User: What surface does this minibinder cover on its target, a bacterial DUF5318 domain-containing protein?

Target sequence: MVDYSLARRATLQAVARGQVPLSDVCDAHPYLLRAAKFHGEPTNEPCPVCRKELLTRVSYTYGDALGEYNGRIKATRELEEMEHEIHEFRVYVVEVCQGCAWNHLALTFVLGHGRAPQRSGGRRRTRADQLTADG

Starting binder, 64 residues: NQEELEEYQITYVFLQFYILLQENPGVSEEEVREMKEKYLRKFPSEKVQREIEEIYNWAMKKIQ

Co-folded model of the target and the binder:
């Protein structure tokens, strides 16, 4: 699991100090805004910038074993089911504010049942190779 | 079908740029351009190449 909270805090501090304008951090791409609106999961966390709305989380899934689901957005219950069906896949969790368009990568982690096939386990591929593996 | 493949490729490329920027706030213009060129070589479809250019322009605005 990789937690991006330190990078998130640094960005927010730069905004608070006036070193980074709001337009540079409240600029969620249209792909993200649509994803959050239609497939996002609500949170109890207020937006760190506008503080007027609660953040929405979007979970993107990627991996060779995903086939047609590669790049799709999944709810938490769907991830739990997929963990038992797929040997390995990666999740990227992005937080989005629908009100001001704040956005930030929050988490990344690997899920899966860890059983065969051992395509990545026979001779281990590096994490860099996994990040640059193309679908 | 071809349209579904192209949509997957576009979404995949968008996320790769997004992750690059989020994980590397000091990334150089040259590194962002290298990622663009990598995906232009990988995905020859004209539709996907146009979207890669648009994603690249978006990424360049974020680092400037």
């Amino acid at each position: 699991m990789v937690d991006y909270s330190l990078a998130r805090r640094a960005t927010l501090q730069a905004v608070a100090r006036g070193q980074v304008p709001l337009s540079d951090v409240c600029d969620a791409h249209p792909y993200l805004l649509r994803a959050a609106k239609f497939h996002g999961e609500p949170t109890n966390e207020p937006c760190p910038v506008c503080r007027k709305e609660l953040l929405t989380r979007v979970s993107y899934t990627y991996g060779d074993a995903l086939g047609e689901y590669n790049g799709r957005i999944k709810a938490t219950r769907e991830l739990e089911e997929m963990e038992h069906e797929i040997h390995e896949f990666r999740v990227y969790v992005v937080e989005v504010c629908q009100g001001c368009a704040w956005n930030h990568l929050a988490l990344t982690f690997v899920l899966g049942h860890g059983r065969a096939p051992q395509r990545s386990g026979g001779r281990r591929r590096t994490r860099a190779d996994q990040l640059t593996a193309d679908g | 079908n071809q349209e579904e493949l192209e949509e997957y490729q576009i979404t995949y490329v968008f996320l790769q740029f997004y992750i690059l920027l989020q994980e590397n706030p000091g990334v150089s213009e040259e590194e962002v351009r290298e990622m663009k060129e990598k995906y232009l070589r990988k995905f020859p479809s004209e539709k996907v190449q146009r979207e890669i250019e648009e994603i690249y322009n978006w990424a360049m605005k974020k680092i400037q």

Model: It covers a target helix bearing Tyr31 and Leu32, strands bearing Tyr60, Tyr62, Tyr92 and Leu105, and nearby loops. The binder's first helix makes most of the contacts, with support from its third. All structures and outcomes here come from computation, and none has been checked in the laboratory.

User: What does L15Y/Q22H/E23N/K42R do to this starting baseline?

Model: Binder Leu15 rests on target Tyr60, Gln22 and Glu23 hydrogen-bond to the target's Leu105 backbone and Tyr4, and Lys42 touches target Asp134. The candidate is predicted to be severely damaging. No reliable pose emerges, and no single substitution can be blamed.

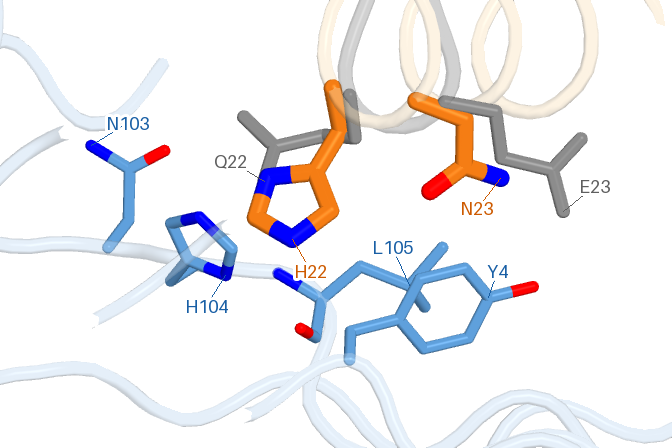
E23N/Q22H is overlaid on the baseline pose near target Tyr4 and Leu105, with old side chains gray, new ones orange and target residues blue. Dashes in these pictures mark polar contacts in a single prediction; the text goes by what most predictions agree on, which may be fewer bonds.

User: What about I19Y/K62N?

Model: Binder Ile19 lies against target Tyr92, while Lys62, in the third helix, bonds with target Asp27 and the Asp24 backbone. This pair is predicted to be very damaging. The binder's placement becomes uncertain, perhaps through crowding or a lost salt bridge.

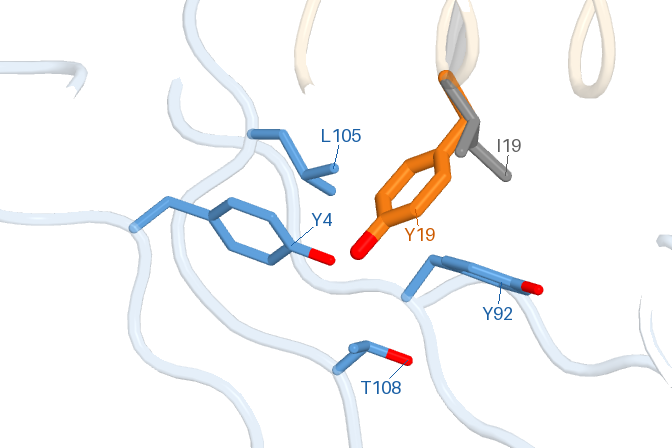
I19Y is overlaid on the baseline pose near target Tyr92 and Leu105.

User: And Y12D/E34A?

Model: Binder Tyr12 touches target Tyr62 and Asp134; Glu34, in the second helix, has no lasting contact. The combination is predicted to be highly advantageous and becomes the baseline. Asp12 meets target Asn70, while binder Leu5, Tyr8 and Thr11 gain contacts with target Glu68, Arg72 and Tyr60, respectively. A smaller residue may let the helix settle closer, though neither substitution is tested alone.

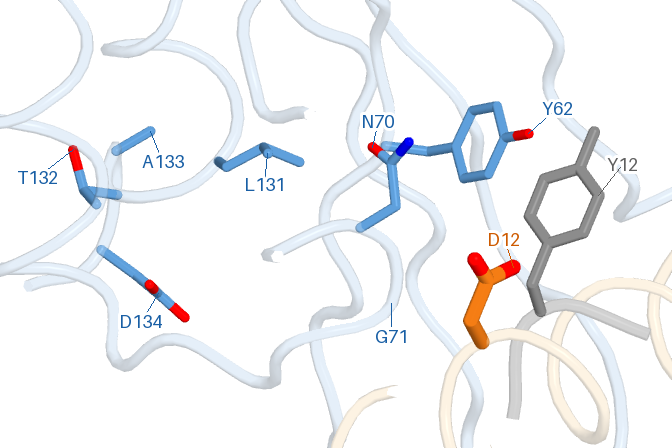
Y12D appears with target Tyr62, Asn70 and Asp134.

User: How does T11Y fare?

Model: Binder Thr11 sits against target Tyr60 and Gly71. Tyrosine is predicted to be strongly damaging. It contacts target Tyr31 instead, and although binder Glu7 gains a salt bridge to target Arg34, the Leu5 contact and Tyr8 hydrogen bond disappear. The larger ring may nudge the helix aside.

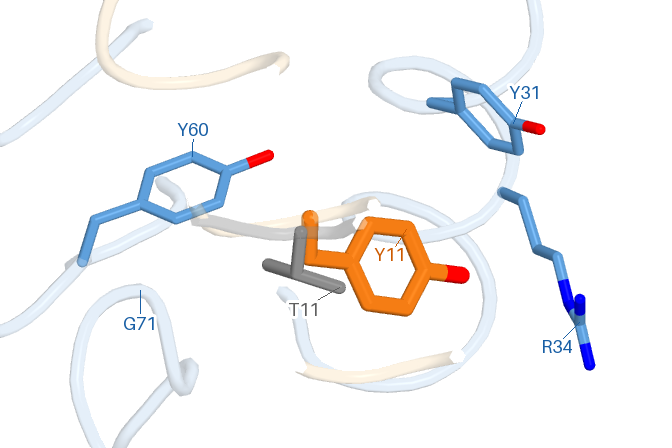
T11Y is shown among target Tyr31, Arg34, Tyr60 and Gly71.

User: What happens with Y8I/Y18F/Q22Y/K62N?

Model: Binder Tyr8 hydrogen-bonds to target Arg72, Tyr18 to target Asn103 and the His104 backbone, and Gln22 to the target's Leu105 backbone; Lys62 pairs with target Asp27. The set is predicted to be heavily damaging. The binder shifts, putting Ile8 on target Ala7 and both new rings near target Gly71, with Asn62 free. The lost polar bonds probably help fix its position.

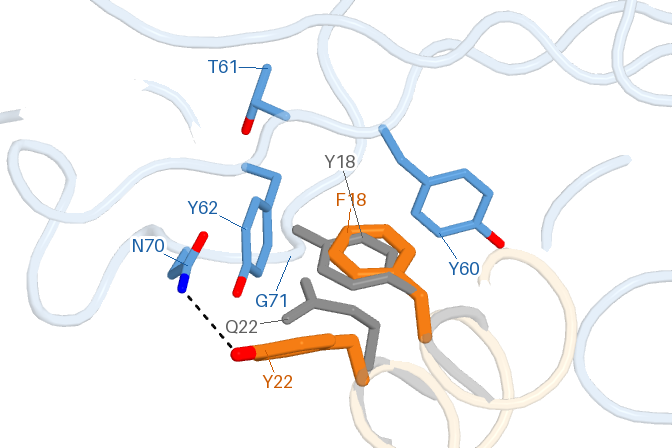
Y18F/Q22Y appears near target Tyr60, Tyr62 and Gly71, with the old binder overlaid on the new pose.

User: And D12L/F14L/L15M/K62M?

Model: Binder Asp12 touches target Asn70, and Lys62 pairs with target Asp27. Phe14 nestles against target His29, Tyr31 and Leu32, and Leu15 against target Tyr60, Tyr62 and Tyr92. Replacing them together is predicted to be severely damaging. No dependable pose remains, suggesting that hydrophobicity alone cannot replace shape and charge.

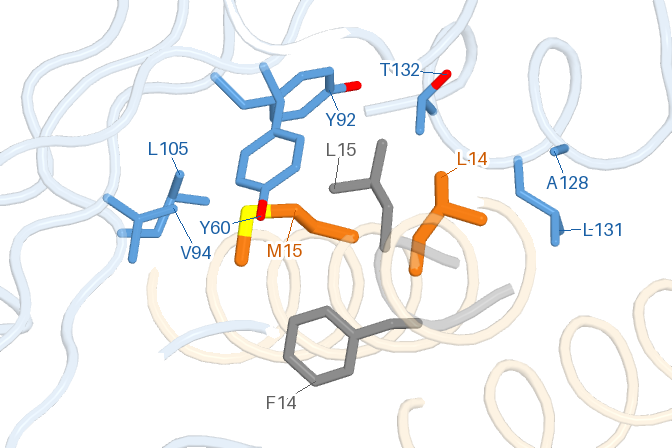
L15M/F14L is shown with target Tyr60, Tyr92 and Val94.

User: What does L5M/E7K do?

Model: Binder Leu5 touches target Glu68, and Glu7 has no regular partner. The pair is predicted to be tolerated, with little change, so the baseline stays. Met5 only grazes Glu68, Lys7 remains free, and binder Tyr8 loses its hydrogen bond, suggesting these contacts contribute little.

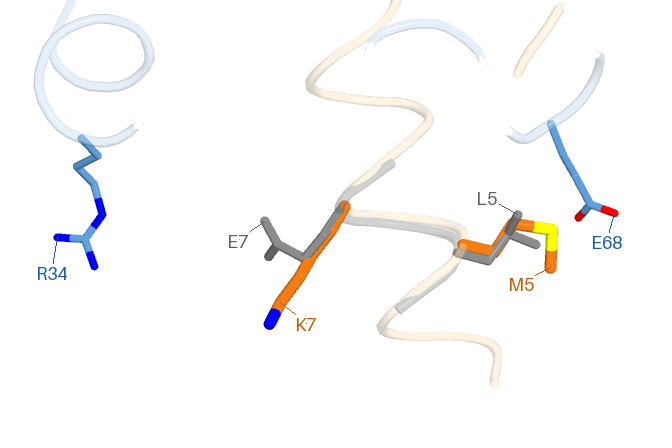
L5M/E7K appears beside target Arg34 and Glu68.

User: How about F14H/Q22F?

Model: Binder Phe14 covers the patch around target Tyr31, and Gln22 bonds to the target's Leu105 backbone. A very damaging effect is predicted. The pose is unresolved; phenylalanine cannot make glutamine's hydrogen bond, but either substitution could be responsible.

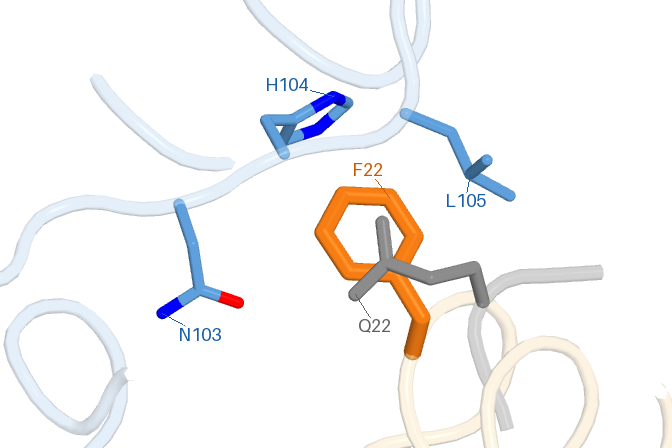
Q22F is shown with target Asn103, His104 and Leu105.

User: And F14T alone?

Model: It removes the binder ring lying on target His29, Tyr31 and Leu32, and is predicted to be strongly damaging. The pose changes, leaving Thr14 without a stable contact. Threonine may be too short to reach the patch, and its branching suits helices poorly.

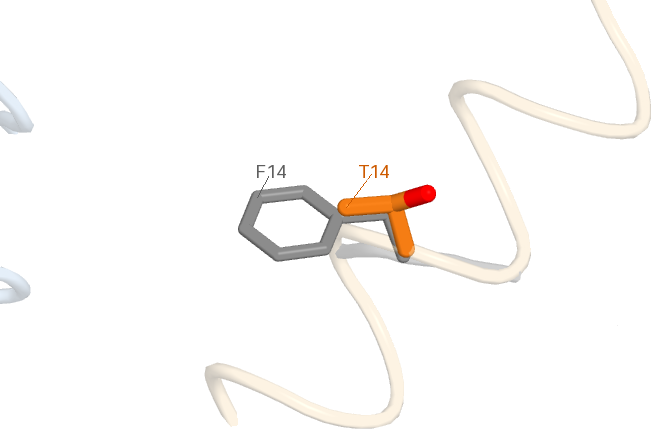
F14T is shown with the old binder overlaid on the new pose and no target residue close enough to draw.

User: What about L5E?

Model: Binder Leu5, early in the first helix, leans on target Glu68. Glutamate is predicted to be advantageous and enters the baseline. It forms a salt bridge with target Arg72, plausibly a better match than leucine beside an acid. Binder Asp12 now hydrogen-bonds to target Tyr60 and Leu15 reaches target Ile73, while Tyr8 loses its hydrogen bond and Thr11 leaves Tyr60.

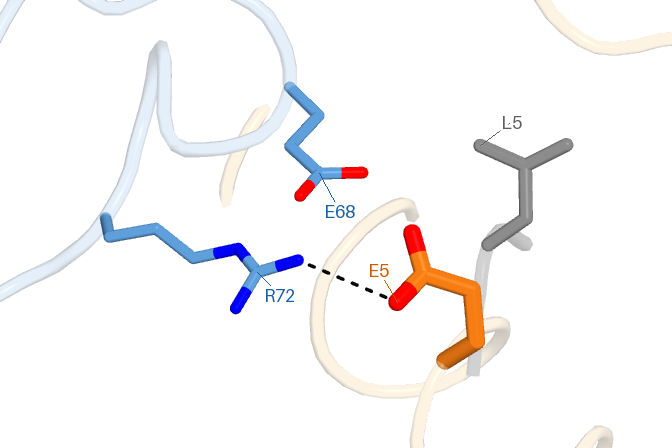
L5E appears with target Glu68 and Arg72.

User: What does T11Y do on this baseline?

Model: Binder Thr11 now only brushes target Ala35 and Ile73. The substitution is again predicted to be very damaging. Tyr11 packs widely, including on target Arg34, Ala35 and His39, but binder Asp12 trades target Tyr60 for Tyr62, Phe14 loses target Tyr31 and Leu15 loses target Ile73. Fitting the ring may unsettle its neighbors.

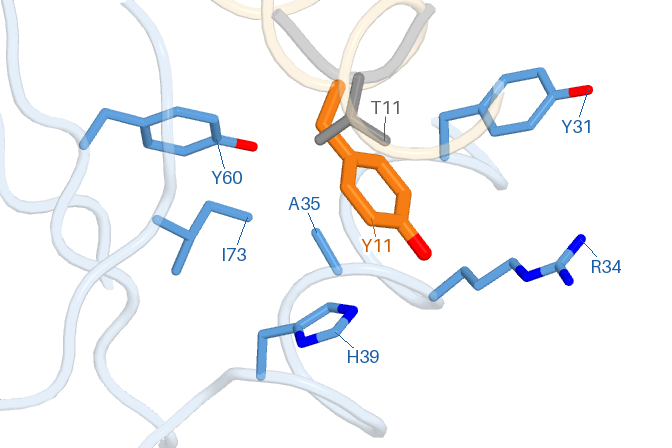
T11Y is shown among target Arg34, Ala35, His39 and Ile73.

User: And Y8M/T11Y?

Model: Binder Tyr8 rests on target Arg72, a helical turn from the lightly engaged Thr11. This candidate is predicted to be tolerated, about level with the baseline, which stays. Met8 reaches target His39, and Tyr11 hydrogen-bonds to target Arg34. Comparison with T11Y alone shows that Met8 offsets the penalty, perhaps because its flexible chain makes room for the ring.

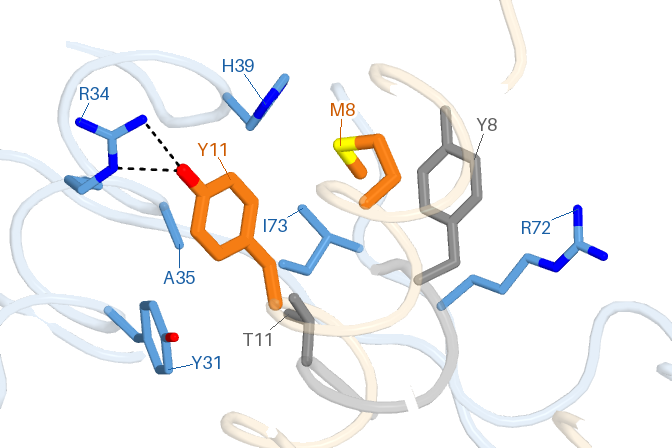
Y8M/T11Y appears near target Arg34, His39 and Arg72.

User: How does Q16I/E23I fare?

Model: Binder Gln16 and Glu23 hydrogen-bond to target Tyr60 and Tyr4, respectively. The isoleucines are predicted to be highly damaging. Ile16 still touches Tyr60, Ile23 hardly reaches the target, and binder Asp12 loses its bond to Tyr60. These target tyrosines may favor polar partners for their hydroxyls.

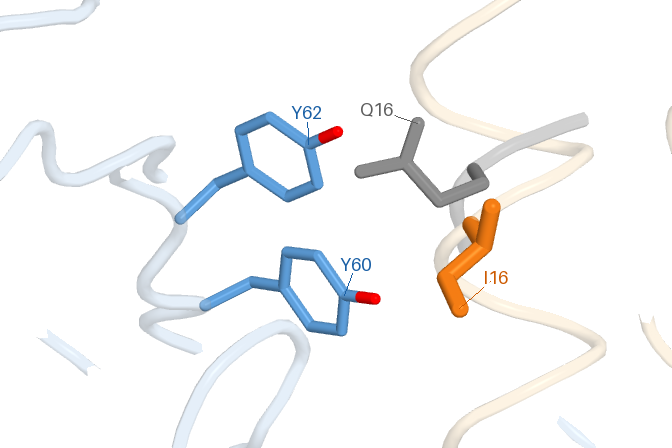
Q16I is shown beside target Tyr60 and Tyr62.

User: What about I55K/K62R?

Model: In the binder's third helix, Ile55 lies on target Tyr31 and Lys62 pairs with target Asp27. The change is predicted to be severely damaging. No trustworthy pose results. Since arginine preserves the charge, lysine at a hydrophobic contact is the likelier cause, though it is not isolated.

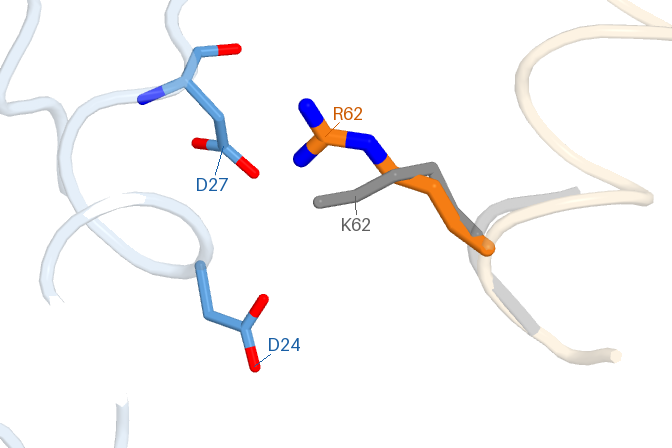
K62R is overlaid on the baseline pose near target Asp24 and Asp27.

User: And E7L/Y8M/T11Y/Y39L?

Model: Binder Glu7 forms a salt bridge with target Arg34, and Tyr8 touches target Arg72. Thr11 skims target Ala35 and Ile73, and Tyr39, in the second helix, skims target Tyr62. This candidate is predicted to be advantageous and becomes the baseline. Leu7 lies along target Arg34, Met8 spans target His39 and Arg72, and Tyr11 hydrogen-bonds to Arg34 while touching Ala35, His39 and Ile73. Binder Leu39 is free, and Gln16 releases target Tyr60. Since Y8M/T11Y alone is neutral, the gain seems to need E7L, Y39L or both.

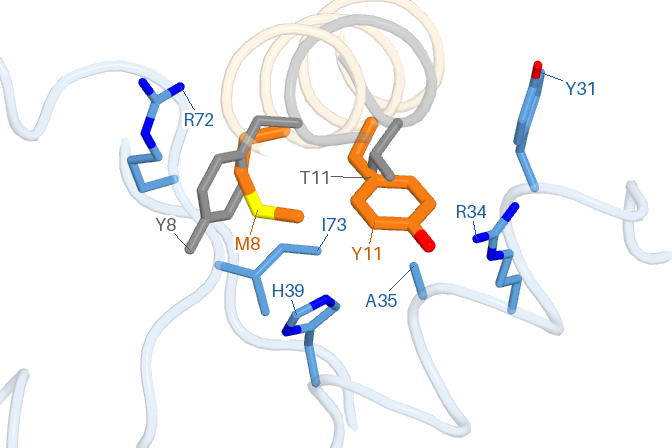
Y8M/T11Y is shown among target Arg34, His39, Arg72 and Ile73.

User: What does L7E/D12F/Q16A/L20A do?

Model: Binder Leu7 touches target Arg34, Asp12 hydrogen-bonds to target Tyr60, Gln16 touches target Tyr62, and Leu20 has no lasting contact. The prediction is strongly damaging. Glu7 disengages, Phe12 lies on target Asn70 and Gly71, and the alanines make little or no contact. Lost packing and the missing aspartate bond may both matter.

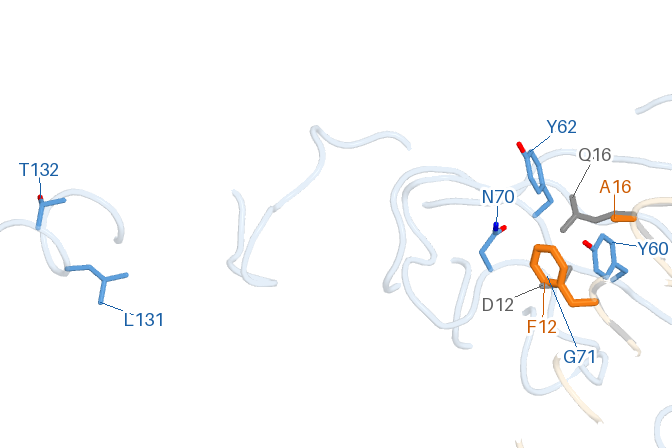
D12F/Q16A appears with target Tyr60, Tyr62, Asn70 and Gly71.

User: How about M35V?

Model: Binder Met35, in the second helix, makes no persistent target contact. Valine is predicted to be tolerated without benefit, leaving the baseline unchanged. It also stays off the interface, which probably explains the result, although binder Met8 loses target Arg72.

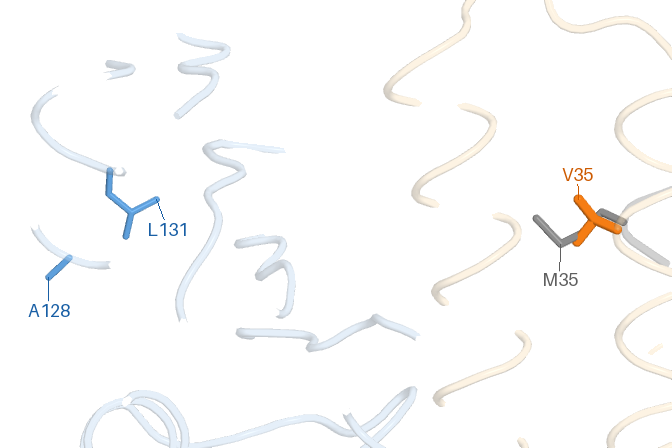
M35V is shown with target Ala128 and Leu131.

User: And F14Q/V27A?

Model: Binder Phe14 covers target His29, Tyr31 and Leu32, while Val27 sits in a loop without a target partner. The pair is predicted to be tolerated, essentially neutral, and is not carried forward. Gln14 keeps those contacts, Ala27 stays free, and binder Asp12 switches to target Tyr62. Glutamine may have the reach that threonine lacks.

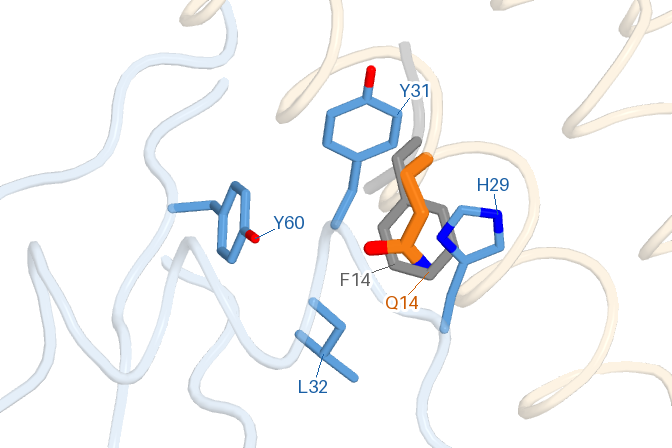
F14Q appears against target His29, Tyr31 and Leu32.

User: What about I10W/V27D?

Model: Binder Ile10 touches target Tyr31, and Val27 is off the interface. Together the substitutions are predicted to be very damaging. Trp10 still meets Tyr31 and Asp27 remains free, while binder Asp12 and Glu23 lose some packing. These small shifts do not explain so large an effect.

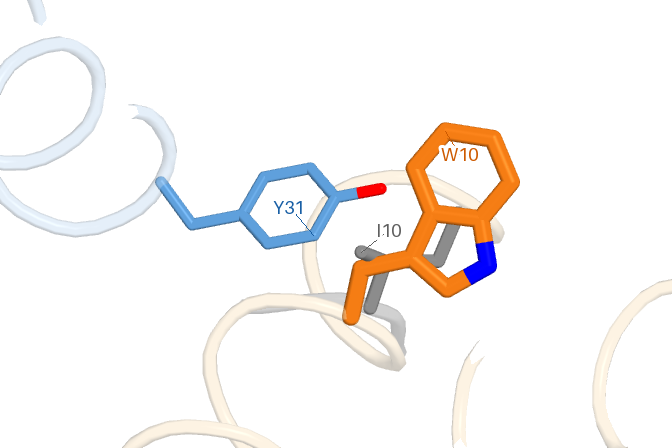
I10W is shown beside target Tyr31.

User: Which design stands best overall?

Model: The one carrying L5E/E7L/Y8M/T11Y/Y12D/E34A/Y39L is predicted to be far better than the start, with a confidently modelled interface.

Its sequence: NQEEEELMQIYDVFLQFYILLQENPGVSEEEVRAMKEKLLRKFPSEKVQREIEEIYNWAMKKIQ

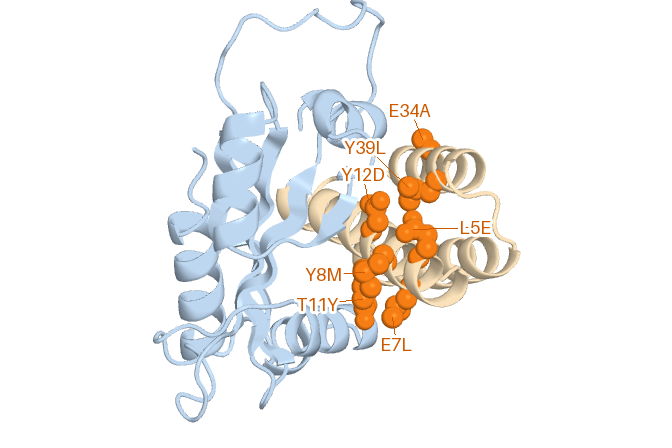
The whole final complex shows the target in pale blue, the binder in pale orange and side chains changed from the start as orange spheres.

User: What does this target want from a binder?

Model: The predictions favor a first helix combining hydrophobic packing with well-placed polar groups. Binder Ile10 and Phe14 cover the area around target Tyr31, and Leu15 and Ile19 cover the strand tyrosines. Binder Tyr18, Gln22 and Glu23 hydrogen-bond to target Asn103, the adjoining backbone and Tyr4. The third helix adds hydrophobic Ile55 and Trp58, Glu51 bonding to target Tyr31, and positive Lys62 facing target Asp27. Support for most of these comes from contacts or grouped substitutions, so individual importance is uncertain.

Near the binder's N-terminus, the predictions favor an acid at position 5 for target Arg72, a small polar aspartate at 12 for target Tyr60, and Leu7, Met8 and Tyr11 together around target Arg34 and His39. Binder position 14 seems to need reach more than aromaticity. They disfavor tyrosines at both 8 and 11, threonine at 14, and combinations that put bulk at 12, place charge at 55 or strip hydrogen-bonding groups from 18, 22 and 23.